# Redesigning a nanobody against a DNA polymerase beta-like domain

The target is a DNA polymerase beta-like N-terminal domain-containing protein from Chloroflexota.

Target sequence: MSNEEISSIFRELADLLIQKKENWFKIRSYRKVADEIDKLPVDLSVLSNENRLREIPGVGDAIEKKIKEILTTGKLQLIERLKSEIEEELIEKPR

Starting nanobody, numbered sequentially along the chain: QVQLQESGGGLVQAGGSLRLSCAASGNIASSSPMGWYRQAPGKEREFVAAPDSGGDTDYADSVKGRFTISRDNAKNTVYLQMNSLKPEDTAVYYCASNFPDFWGQGTQVTVSS

Co-folded model of the target and the binder:
């Protein structure tokens, strides 16, 4: 997976959080991760194999785990869960 | 890496005020998201406030009109002015940066009736 494909997943996560009406701090945090990935001169897969993901600004334990999940599965389960929650909210409390 | 240091917590009577500060240092950009969460005994950590970078400051509904957040970007410091404090504001207040990874150790706020 390219860095652009991975950063796009984090931007999708931020967009889903907007739909969930989450606080701006959480939303901007995920956008910042996407921005930092876009700046990288090296593929995330290389940084992951070298145990250097934490060198990326804003990446700690939880973001590292999310990057590794995307690299190994091509997906982020949190996105699927959020989509499911949003769909349930539309059924129960339509706008 | 990133160090977050809270200060300004303490014991205060209901109706009183406190001002919390959080200074960030280490590998943190001045544009990094920062905010406040709190955790009361037996409850999950909840969002309190975050400063705005382009428009509206974000507050939890339970604190709107009573709390004011501000940021000094030159110092990488956020401030939380807490007025009209209530016993239900009693919690450990955590500074956060770049959700969900970077948290301070927390500062205790206790509001007695």
């Amino acid at each position: 997976m390219s860095n652009e494909e991975i950063s796009s997943i984090f931007r999708e996560l931020a967009d889903l959080l907007i739909q969930k009406k989450e606080n701006w701090f959480k939303i901007r945090s995920y956008r910042k991760v996407a921005d930092e990935i876009d700046k990288l001169p090296v593929d995330l897969s290389v940084l992951s194999n070298e145990n250097r993901l934490r060198e990326i600004p804003g990446v700690g334990d939880a973001i590292e785990k999310k990057i590794k999940e995307i690299l190994t599965t091509g997906k982020l389960q949190l996105i699927e869960r959020l989509k499911s929650e949003i769909e349930e909210e539309l059924i129960e409390k339509p706008r | 890496q990133v160090q977050l240091q809270e200060s300004g917590g303490g014991l205060v009577q209901a109706g009183g005020s406190l001002r919390l500060s959080c200074a960030a240092s280490g590998n943190i950009a001045s544009s990094s998201p920062m905010g406040w969460y709190r955790q009361a005994p037996g409850k999950e950590r909840e969002f309190v406030a975050a400063p705005d970078s382009g428009g509206d400051t974000d507050y939890a509904d339970s604190v709107k009109g009573r709390f004011t957040i501000s940021r000094d970007n030159a110092k990488n410091t956020v401030y939380l002015q807490m007025n009209s404090l209530k016993p239900e504001d009693t919690a450990v207040y955590y500074c956060a940066s770049n959700f969900p990874d970077f948290w301070g150790q927390g500062t205790q706020v206790t509001v007695s009736s």

All structures and effects on binding here come from a computer model's assessment of the interface, not from measurement.

## S53Y/S97A

In the binder, Ser53 of CDR2 hydrogen-bonds to target Arg28, and Ser97 of CDR3 grazes target Phe25. What happens if the first gains a ring and the second loses its hydroxyl?

Computed binding goes up, and this design becomes the template, the base for further replacements. Tyr53 lies against Arg28 and bonds to it through its backbone, Ala97 stays marginal, and binder Gln1 gains a hydrogen bond to the backbone of target Val59. The added packing may contribute, but neither replacement is tested alone.

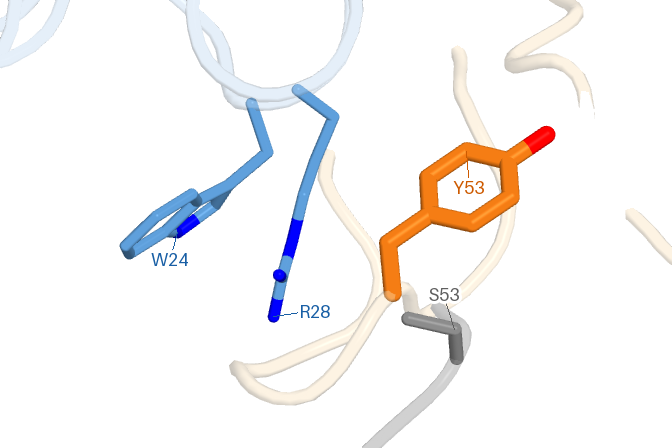
S53Y beside target Trp24 and Arg28, with the old side chain gray, the new one orange and target residues blue. Dashes in these pictures mark polar contacts in a single prediction; the text follows the consensus of the predictions, so the two can differ.

## A29S/S32D/Y53S

Binder Ala29 in CDR1 skims target Lys32, Glu36 and Pro57, while binder Ser32 has no steady partner. How do a serine and an aspartate there fare, if Tyr53 also gives up its packing on target Arg28?

The set is predicted to stabilize the complex and becomes the template, with S97A carried along. Asp32 forms a salt bridge with target Lys32, and binder Asp101 adds contact with target Asp61. Ser29 and Ser53 of the binder touch only lightly, and its Asn27 loses a hydrogen bond to the backbone of target Glu55. The new charge pair plausibly outweighs the losses.

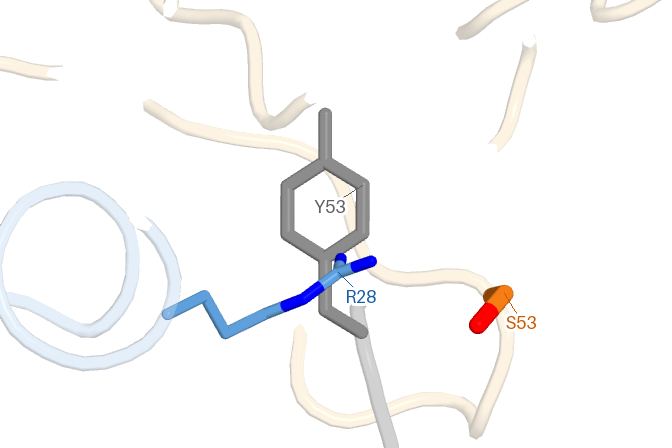
Y53S beside target Arg28, with the old binder laid onto the new pose.

## A96Y/F102L

In CDR3, Ala96 rests on target Phe25, and Phe102 covers target Gly58, Val59 and Gly60. Can the first grow to tyrosine while the second shrinks to leucine?

Computed binding falls sharply, and the template is kept. The variant cannot be placed reliably, so its contacts are unknown. Tyrosine may crowd Phe25, and leucine may cover the glycine-rich loop less well than a flat ring.

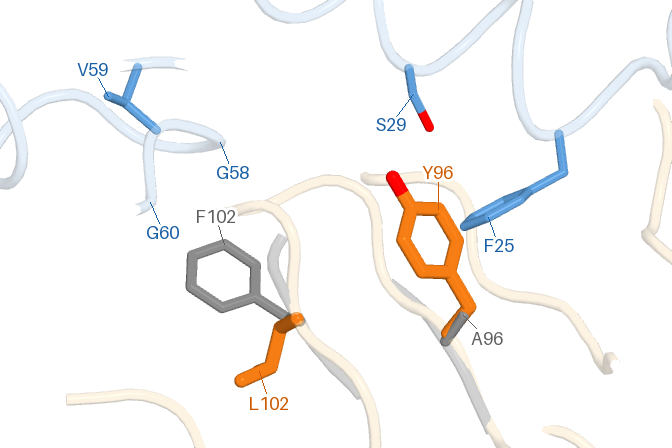
A96Y/F102L laid onto the earlier pose, near target Phe25 and Gly58 to Gly60.

## F99L/D101T

Binder Phe99 nestles against target Phe25, Lys26 and Tyr30, and binder Asp101 hydrogen-bonds to the target backbone from Gly60 to Ile63. What do leucine and threonine do in these CDR3 positions?

They are expected to hurt badly, and no dependable structure emerges. Aspartate suits the exposed backbone NH groups at the start of a helix, so losing it here is a likely cost, possibly alongside the lost ring.

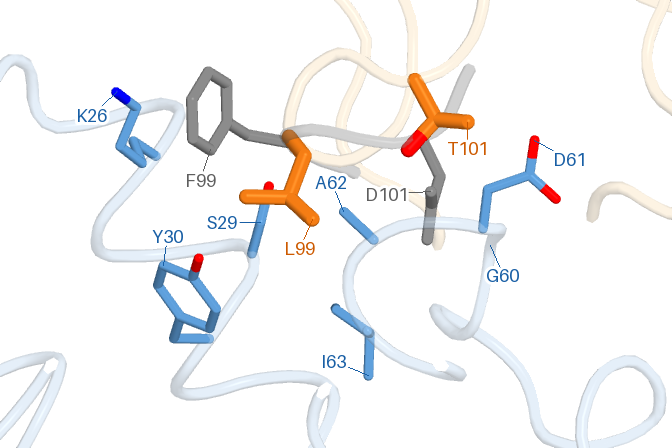
F99L/D101T with target Lys26, Tyr30 and Gly60 to Ile63.

## G35W/D56E/F99Y

Binder Gly35 in CDR1 and Asp56 in CDR2 just reach target Phe25 and Trp24, respectively. What follows from enlarging both and adding a hydroxyl to binder Phe99, which sits against target Phe25, Lys26 and Tyr30?

The combination is predicted to destabilize the complex severely. With no trustworthy pose, the cause is a guess, but tryptophan in place of glycine demands by far the most new space.

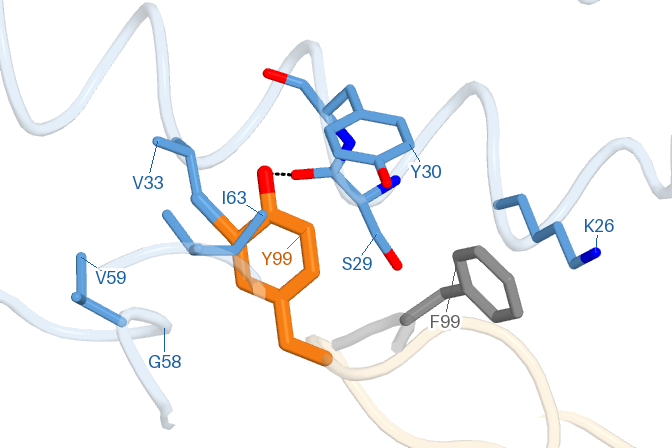
F99Y among target Lys26, Ser29, Tyr30 and Ile63.

## D32Q/D56I

Binder Asp32 pairs with target Lys32, whereas binder Asp56 only brushes target Trp24. What if both lose their charge?

Computed binding goes down. Gln32 still touches the lysine but forms no salt bridge, Ile56 leans on Trp24, and binder Asp101 loses its packing against target Asp61. The new hydrophobic contact apparently does not repay the lost charge pair.

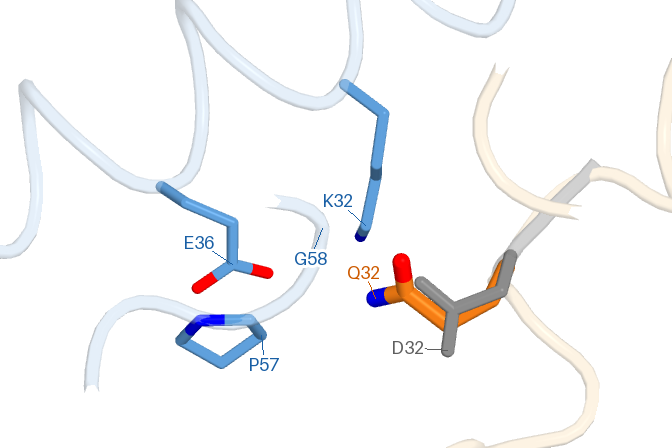
D32Q with target Lys32, Glu36, Pro57 and Gly58.

## S31D/P51R/F99W

Binder Ser31 hydrogen-bonds to target Lys32, binder Pro51 grazes target Arg28, and binder Phe99 meets target Phe25, Lys26 and Tyr30. How are two new charges and a larger ring received?

The result is a large drop in computed binding. Trp99 keeps the old partners, but Asp31 scarcely reaches Lys32, Arg51 only skims target Trp24, and binder Pro33 comes off Lys32. New hydrogen bonds from binder Ser29 and Thr57 seem not to compensate. Arg51 may reshape CDR2 or repel Arg28.

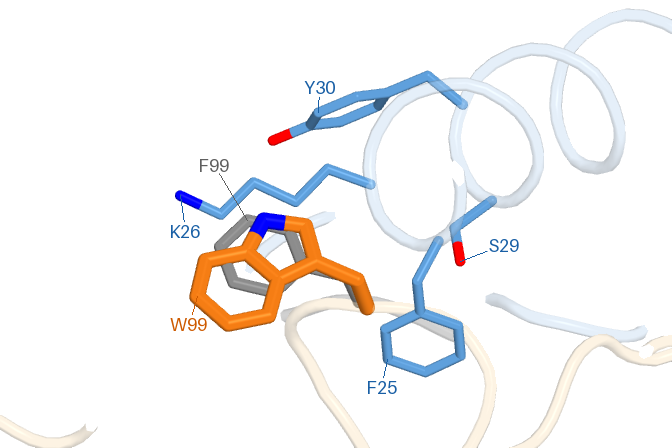
F99W against target Phe25, Lys26, Ser29 and Tyr30.

## D32L/D52N/S53T

The template's Asp32 and Asp52 form salt bridges with target Lys32 and Arg28, and its Ser53 lightly touches that arginine. Can uncharged residues serve at all three sites?

This round is expected to hurt greatly. Leu32 finds no steady partner, Asn52 lies against target Trp24, and Thr53 hydrogen-bonds to Arg28. One neutral hydrogen bond is probably a poor exchange for two salt bridges.

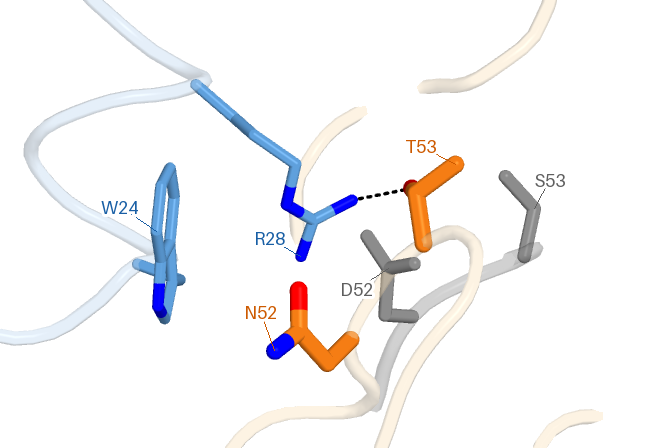
D52N/S53T beside target Trp24 and Arg28.

## N98L/F99V

In CDR3, Asn98 lies on target Gly58, and Phe99 on target Phe25, Lys26 and Tyr30. What do two branched aliphatic side chains make of this surface?

Computed binding drops steeply. Leu98 keeps Gly58, but Val99 trades Phe25 and Lys26 for packing on target Ser29 and Ile63. Binder Pro100 shifts from target Ala62 and Ile63 to Phe25. The loop seems to rearrange around the gap left by the ring.

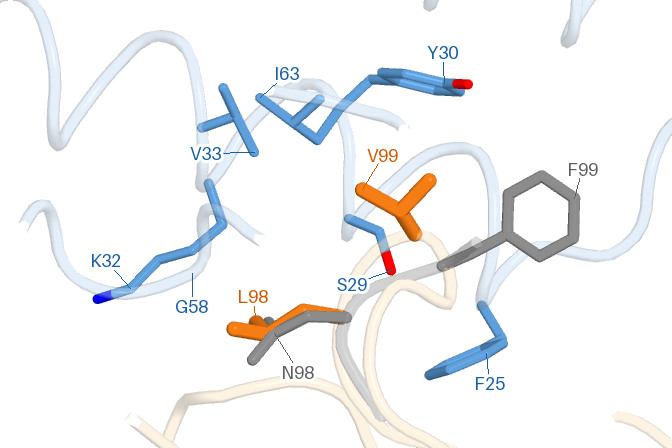
N98L/F99V with target Phe25, Ser29, Tyr30, Gly58 and Ile63.

## S31R/D52T/A97S

Binder Ser31 bonds to target Lys32, binder Asp52 pairs with target Arg28, and binder Ala97 grazes target Phe25. What comes of arginine, threonine and a return to serine?

Strong destabilization is predicted, and the nanobody sits differently. Arg31 has no steady contact, Thr52 meets target Glu22, Asn23 and Trp24, and Ser97 remains marginal. Adding a positive charge and removing a negative one probably suits this basic patch poorly.

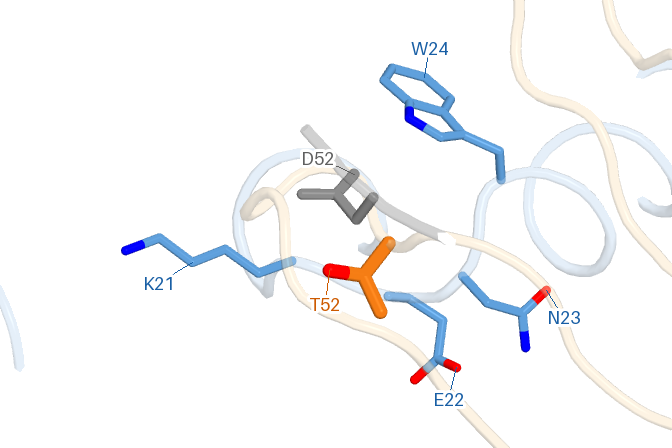
D52T near target Lys21 to Trp24, with the old binder laid onto the new pose.

## D32Y/D56Y/A96V

Suppose tyrosines replace binder Asp32, the partner of target Lys32, and binder Asp56, at the edge of target Trp24. With binder Ala96 also growing to valine against target Phe25, which way does the prediction move?

Computed binding goes far down. Tyr32 turns to target Pro57 and Gly58, Tyr56 holds no contact, and Val96 stays on Phe25. The missing salt bridge is again a suspect, and shifted contacts at binder Pro100 and Asp101 suggest that CDR3 is nudged too.

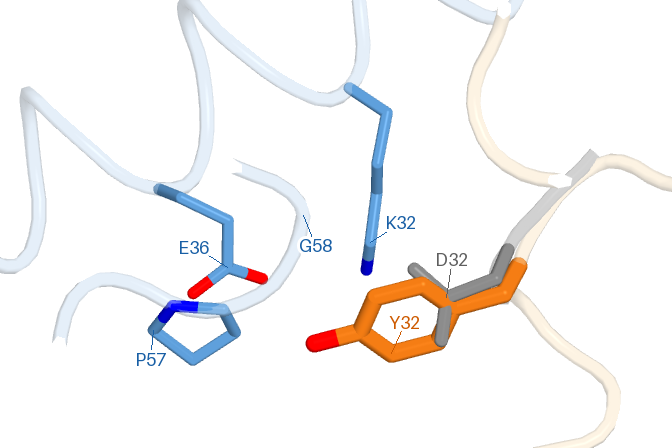
D32Y with target Lys32, Glu36, Pro57 and Gly58.

## S31T/N98G

Binder Ser31 hydrogen-bonds to target Lys32, and binder Asn98 rests on target Gly58. What is the effect of adding a methyl group to one and removing the other's side chain?

The pair is expected to hurt severely, and the binder's placement becomes uncertain. Glycine may loosen CDR3, though there are no contacts to confirm this.

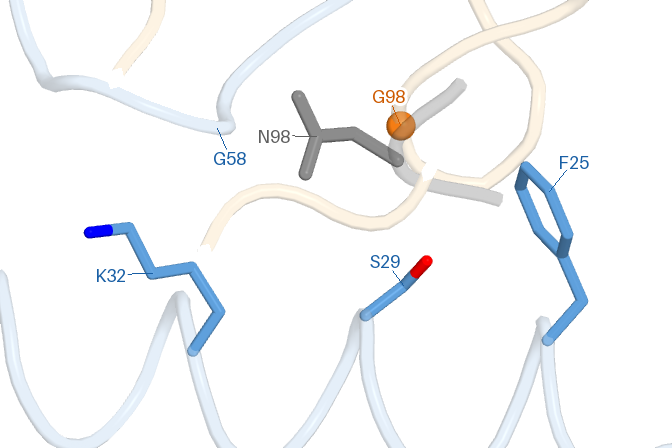
N98G near target Phe25, Ser29, Lys32 and Gly58.

## D32E/M34V/F102N

Binder Asp32 pairs with target Lys32, binder Met34 skims target Phe25, and binder Phe102 spans target Gly58 to Gly60. Will a longer acid, a valine and an amide fit?

Computed binding plunges, leaving no reliable pose. Glutamate keeps the charge, so suspicion falls more on the lost ring at 102, or on valine disturbing the base of CDR1.

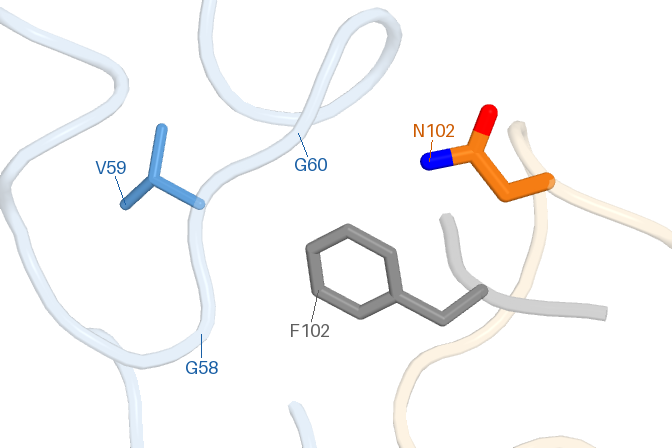
F102N laid onto the earlier pose, beside target Gly58, Val59 and Gly60.

## S53R/F99Y

Binder Ser53 hardly reaches target Arg28, while binder Phe99 presses on target Phe25, Lys26 and Tyr30. How does tyrosine at 99 do when paired with arginine at 53?

Computed binding is essentially unchanged, and the template stays. Arg53 remains peripheral, and Tyr99 keeps the same packing and the backbone hydrogen bond to target Ser29. The hydroxyl appears tolerated, which points to G35W or D56E in the earlier round containing F99Y.

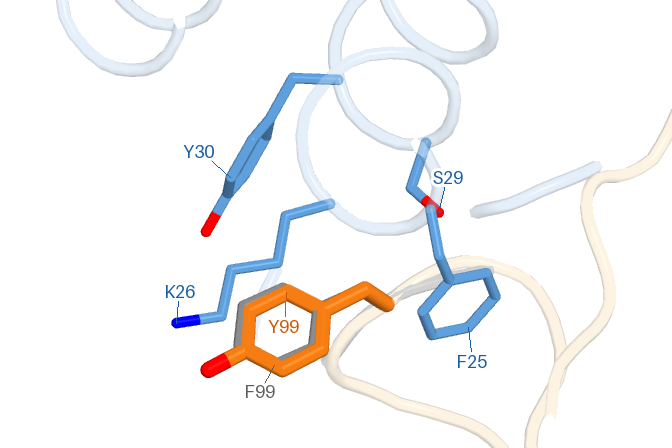
F99Y against target Phe25, Lys26, Ser29 and Tyr30.

## P51F/N98S

Pro51 in CDR2 brushes target Arg28, and Asn98 in CDR3 contacts target Gly58. What if they become phenylalanine and serine?

The replacements are predicted to destabilize the complex greatly. No credible pose is available to explain why, although both original residues may help hold their loops in shape.

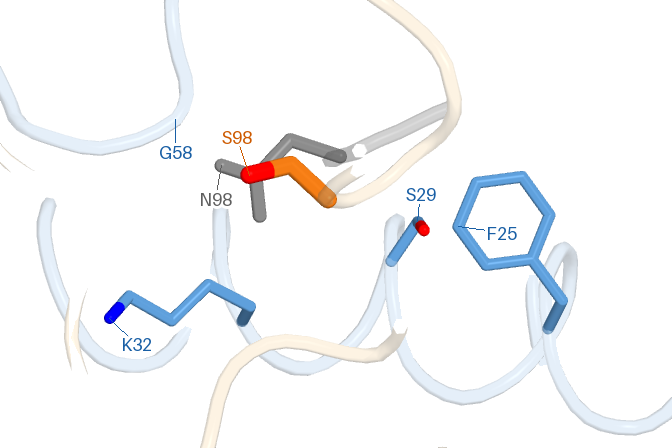
N98S laid onto the earlier pose, near target Phe25, Ser29, Lys32 and Gly58.

## S29Y/D101S

Binder Ser29 grazes target Lys32, while binder Asp101 bonds along the backbone of target Gly60 to Ile63. Can tyrosine and serine take their places?

A steep fall in computed binding follows. Tyr29 has no steady partner, Ser101 bonds to the backbone of target Gly58 and Gly60, and binder Phe102 loses target Val59. Short, neutral serine probably cannot cap the target helix as aspartate does.

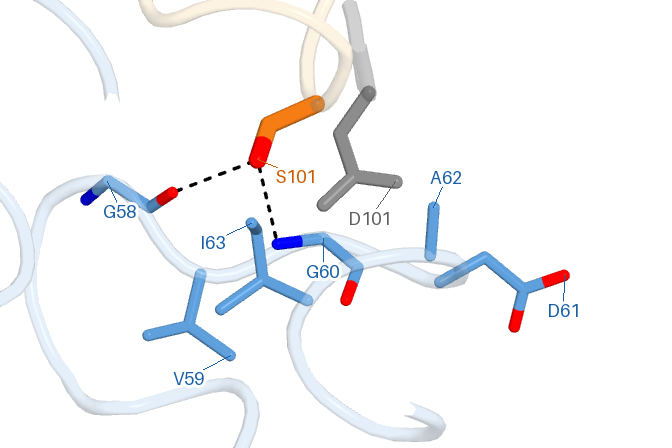
D101S beside target Gly58 to Ile63.

## D52N/A96Q

Binder Asp52 makes a salt bridge with target Arg28, and binder Ala96 touches target Phe25. How would an amide at each position behave?

Together they are expected to hurt heavily, and the complex cannot be modelled with confidence. Asparagine gives up the charge, and glutamine may be too long and polar beside Phe25.

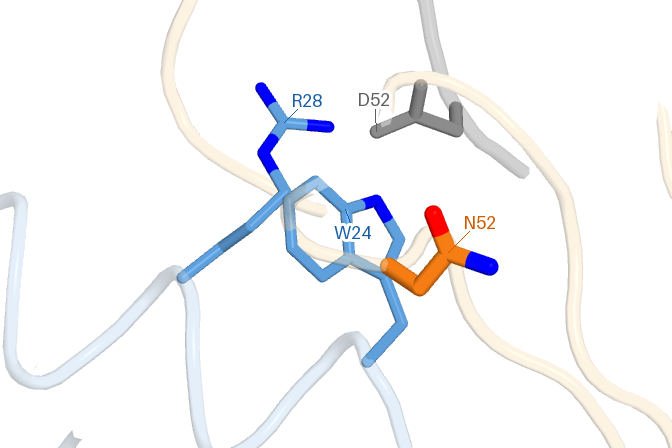
D52N laid onto the earlier pose, beside target Trp24 and Arg28.

## G35A/N98L/D101Y

Binder Gly35 borders target Phe25, binder Asn98 lies on target Gly58, and binder Asp101 holds the target backbone from Gly60 to Ile63. What does making all three more hydrophobic do?

Computed binding goes down by a wide margin, with no settled pose. A bulky tyrosine in place of the helix-capping aspartate is a plausible cause, though the other replacements may share the blame.

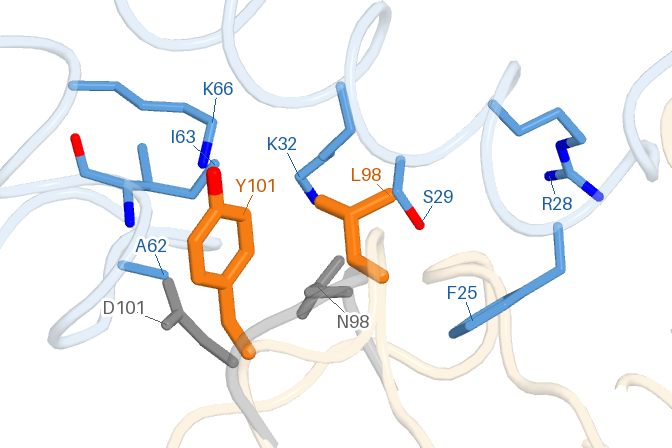
N98L/D101Y laid onto the earlier pose, near target Phe25, Ser29, Ala62, Ile63 and Lys66.

## D52E/A96E

Does glutamate suit both binder position 52, where aspartate pairs with target Arg28, and position 96, where alanine meets target Phe25?

The prediction is a much less stable complex. Glu52 keeps the salt bridge and Glu96 still touches Phe25, so the contacts do not explain the loss. Burying a charge beside that ring is one possible cost.

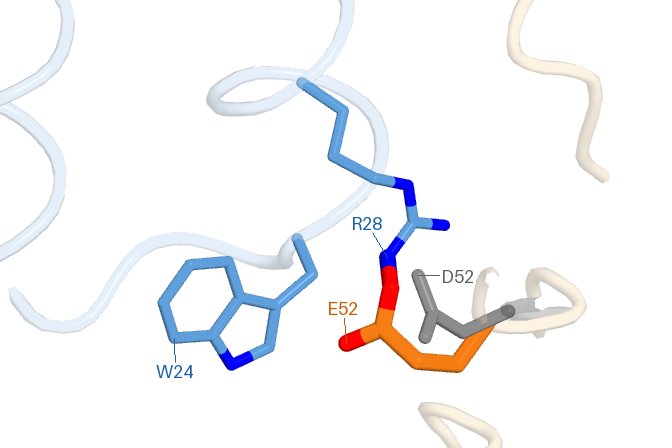
D52E beside target Trp24 and Arg28.

## A29S/S32D/S97A and what the target wants

The best design overall is the template from the second round. It carries A29S/S32D/S97A, with position 53 back at serine. Its interface is modelled confidently, and it is predicted to bind better than the starting nanobody.

Final sequence: QVQLQESGGGLVQAGGSLRLSCAASGNISSSDPMGWYRQAPGKEREFVAAPDSGGDTDYADSVKGRFTISRDNAKNTVYLQMNSLKPEDTAVYYCAANFPDFWGQGTQVTVSS

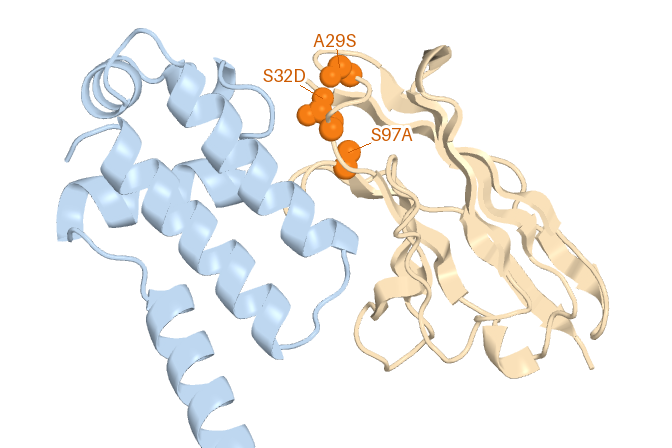
The final complex, with the target pale blue, the binder pale orange and side chains that differ from the start as orange spheres.

Because every round combines replacements, the lessons for single positions are inferences. The predictions favor acidic residues facing the target's basic helix: binder Asp32 for target Lys32, supported by a hydrogen bond from binder Ser31, and binder Asp52 for target Arg28. They also favor binder Asp101 against the backbone of target Gly60 to Ile63, where another helix begins.

Target Phe25 is enclosed by binder Pro33, Tyr37, Ala50, Ala96 and Phe99. Here the predictions prefer a small residue at 96, glycine at nearby 35, and phenylalanine or tyrosine at 99. On one flank, binder Asn98 and the flat ring of Phe102 cover the target's glycine-rich loop. On the other, binder Phe47 and Asp58 meet the target around Asn23 and Trp24.

Binder position 53 appears permissive. The designs predicted to fare poorly include those that remove the acids at 32, 52 or 101, add bulk at 35 or 96, strip the rings from 99 or 102, or replace Pro51 or Asn98.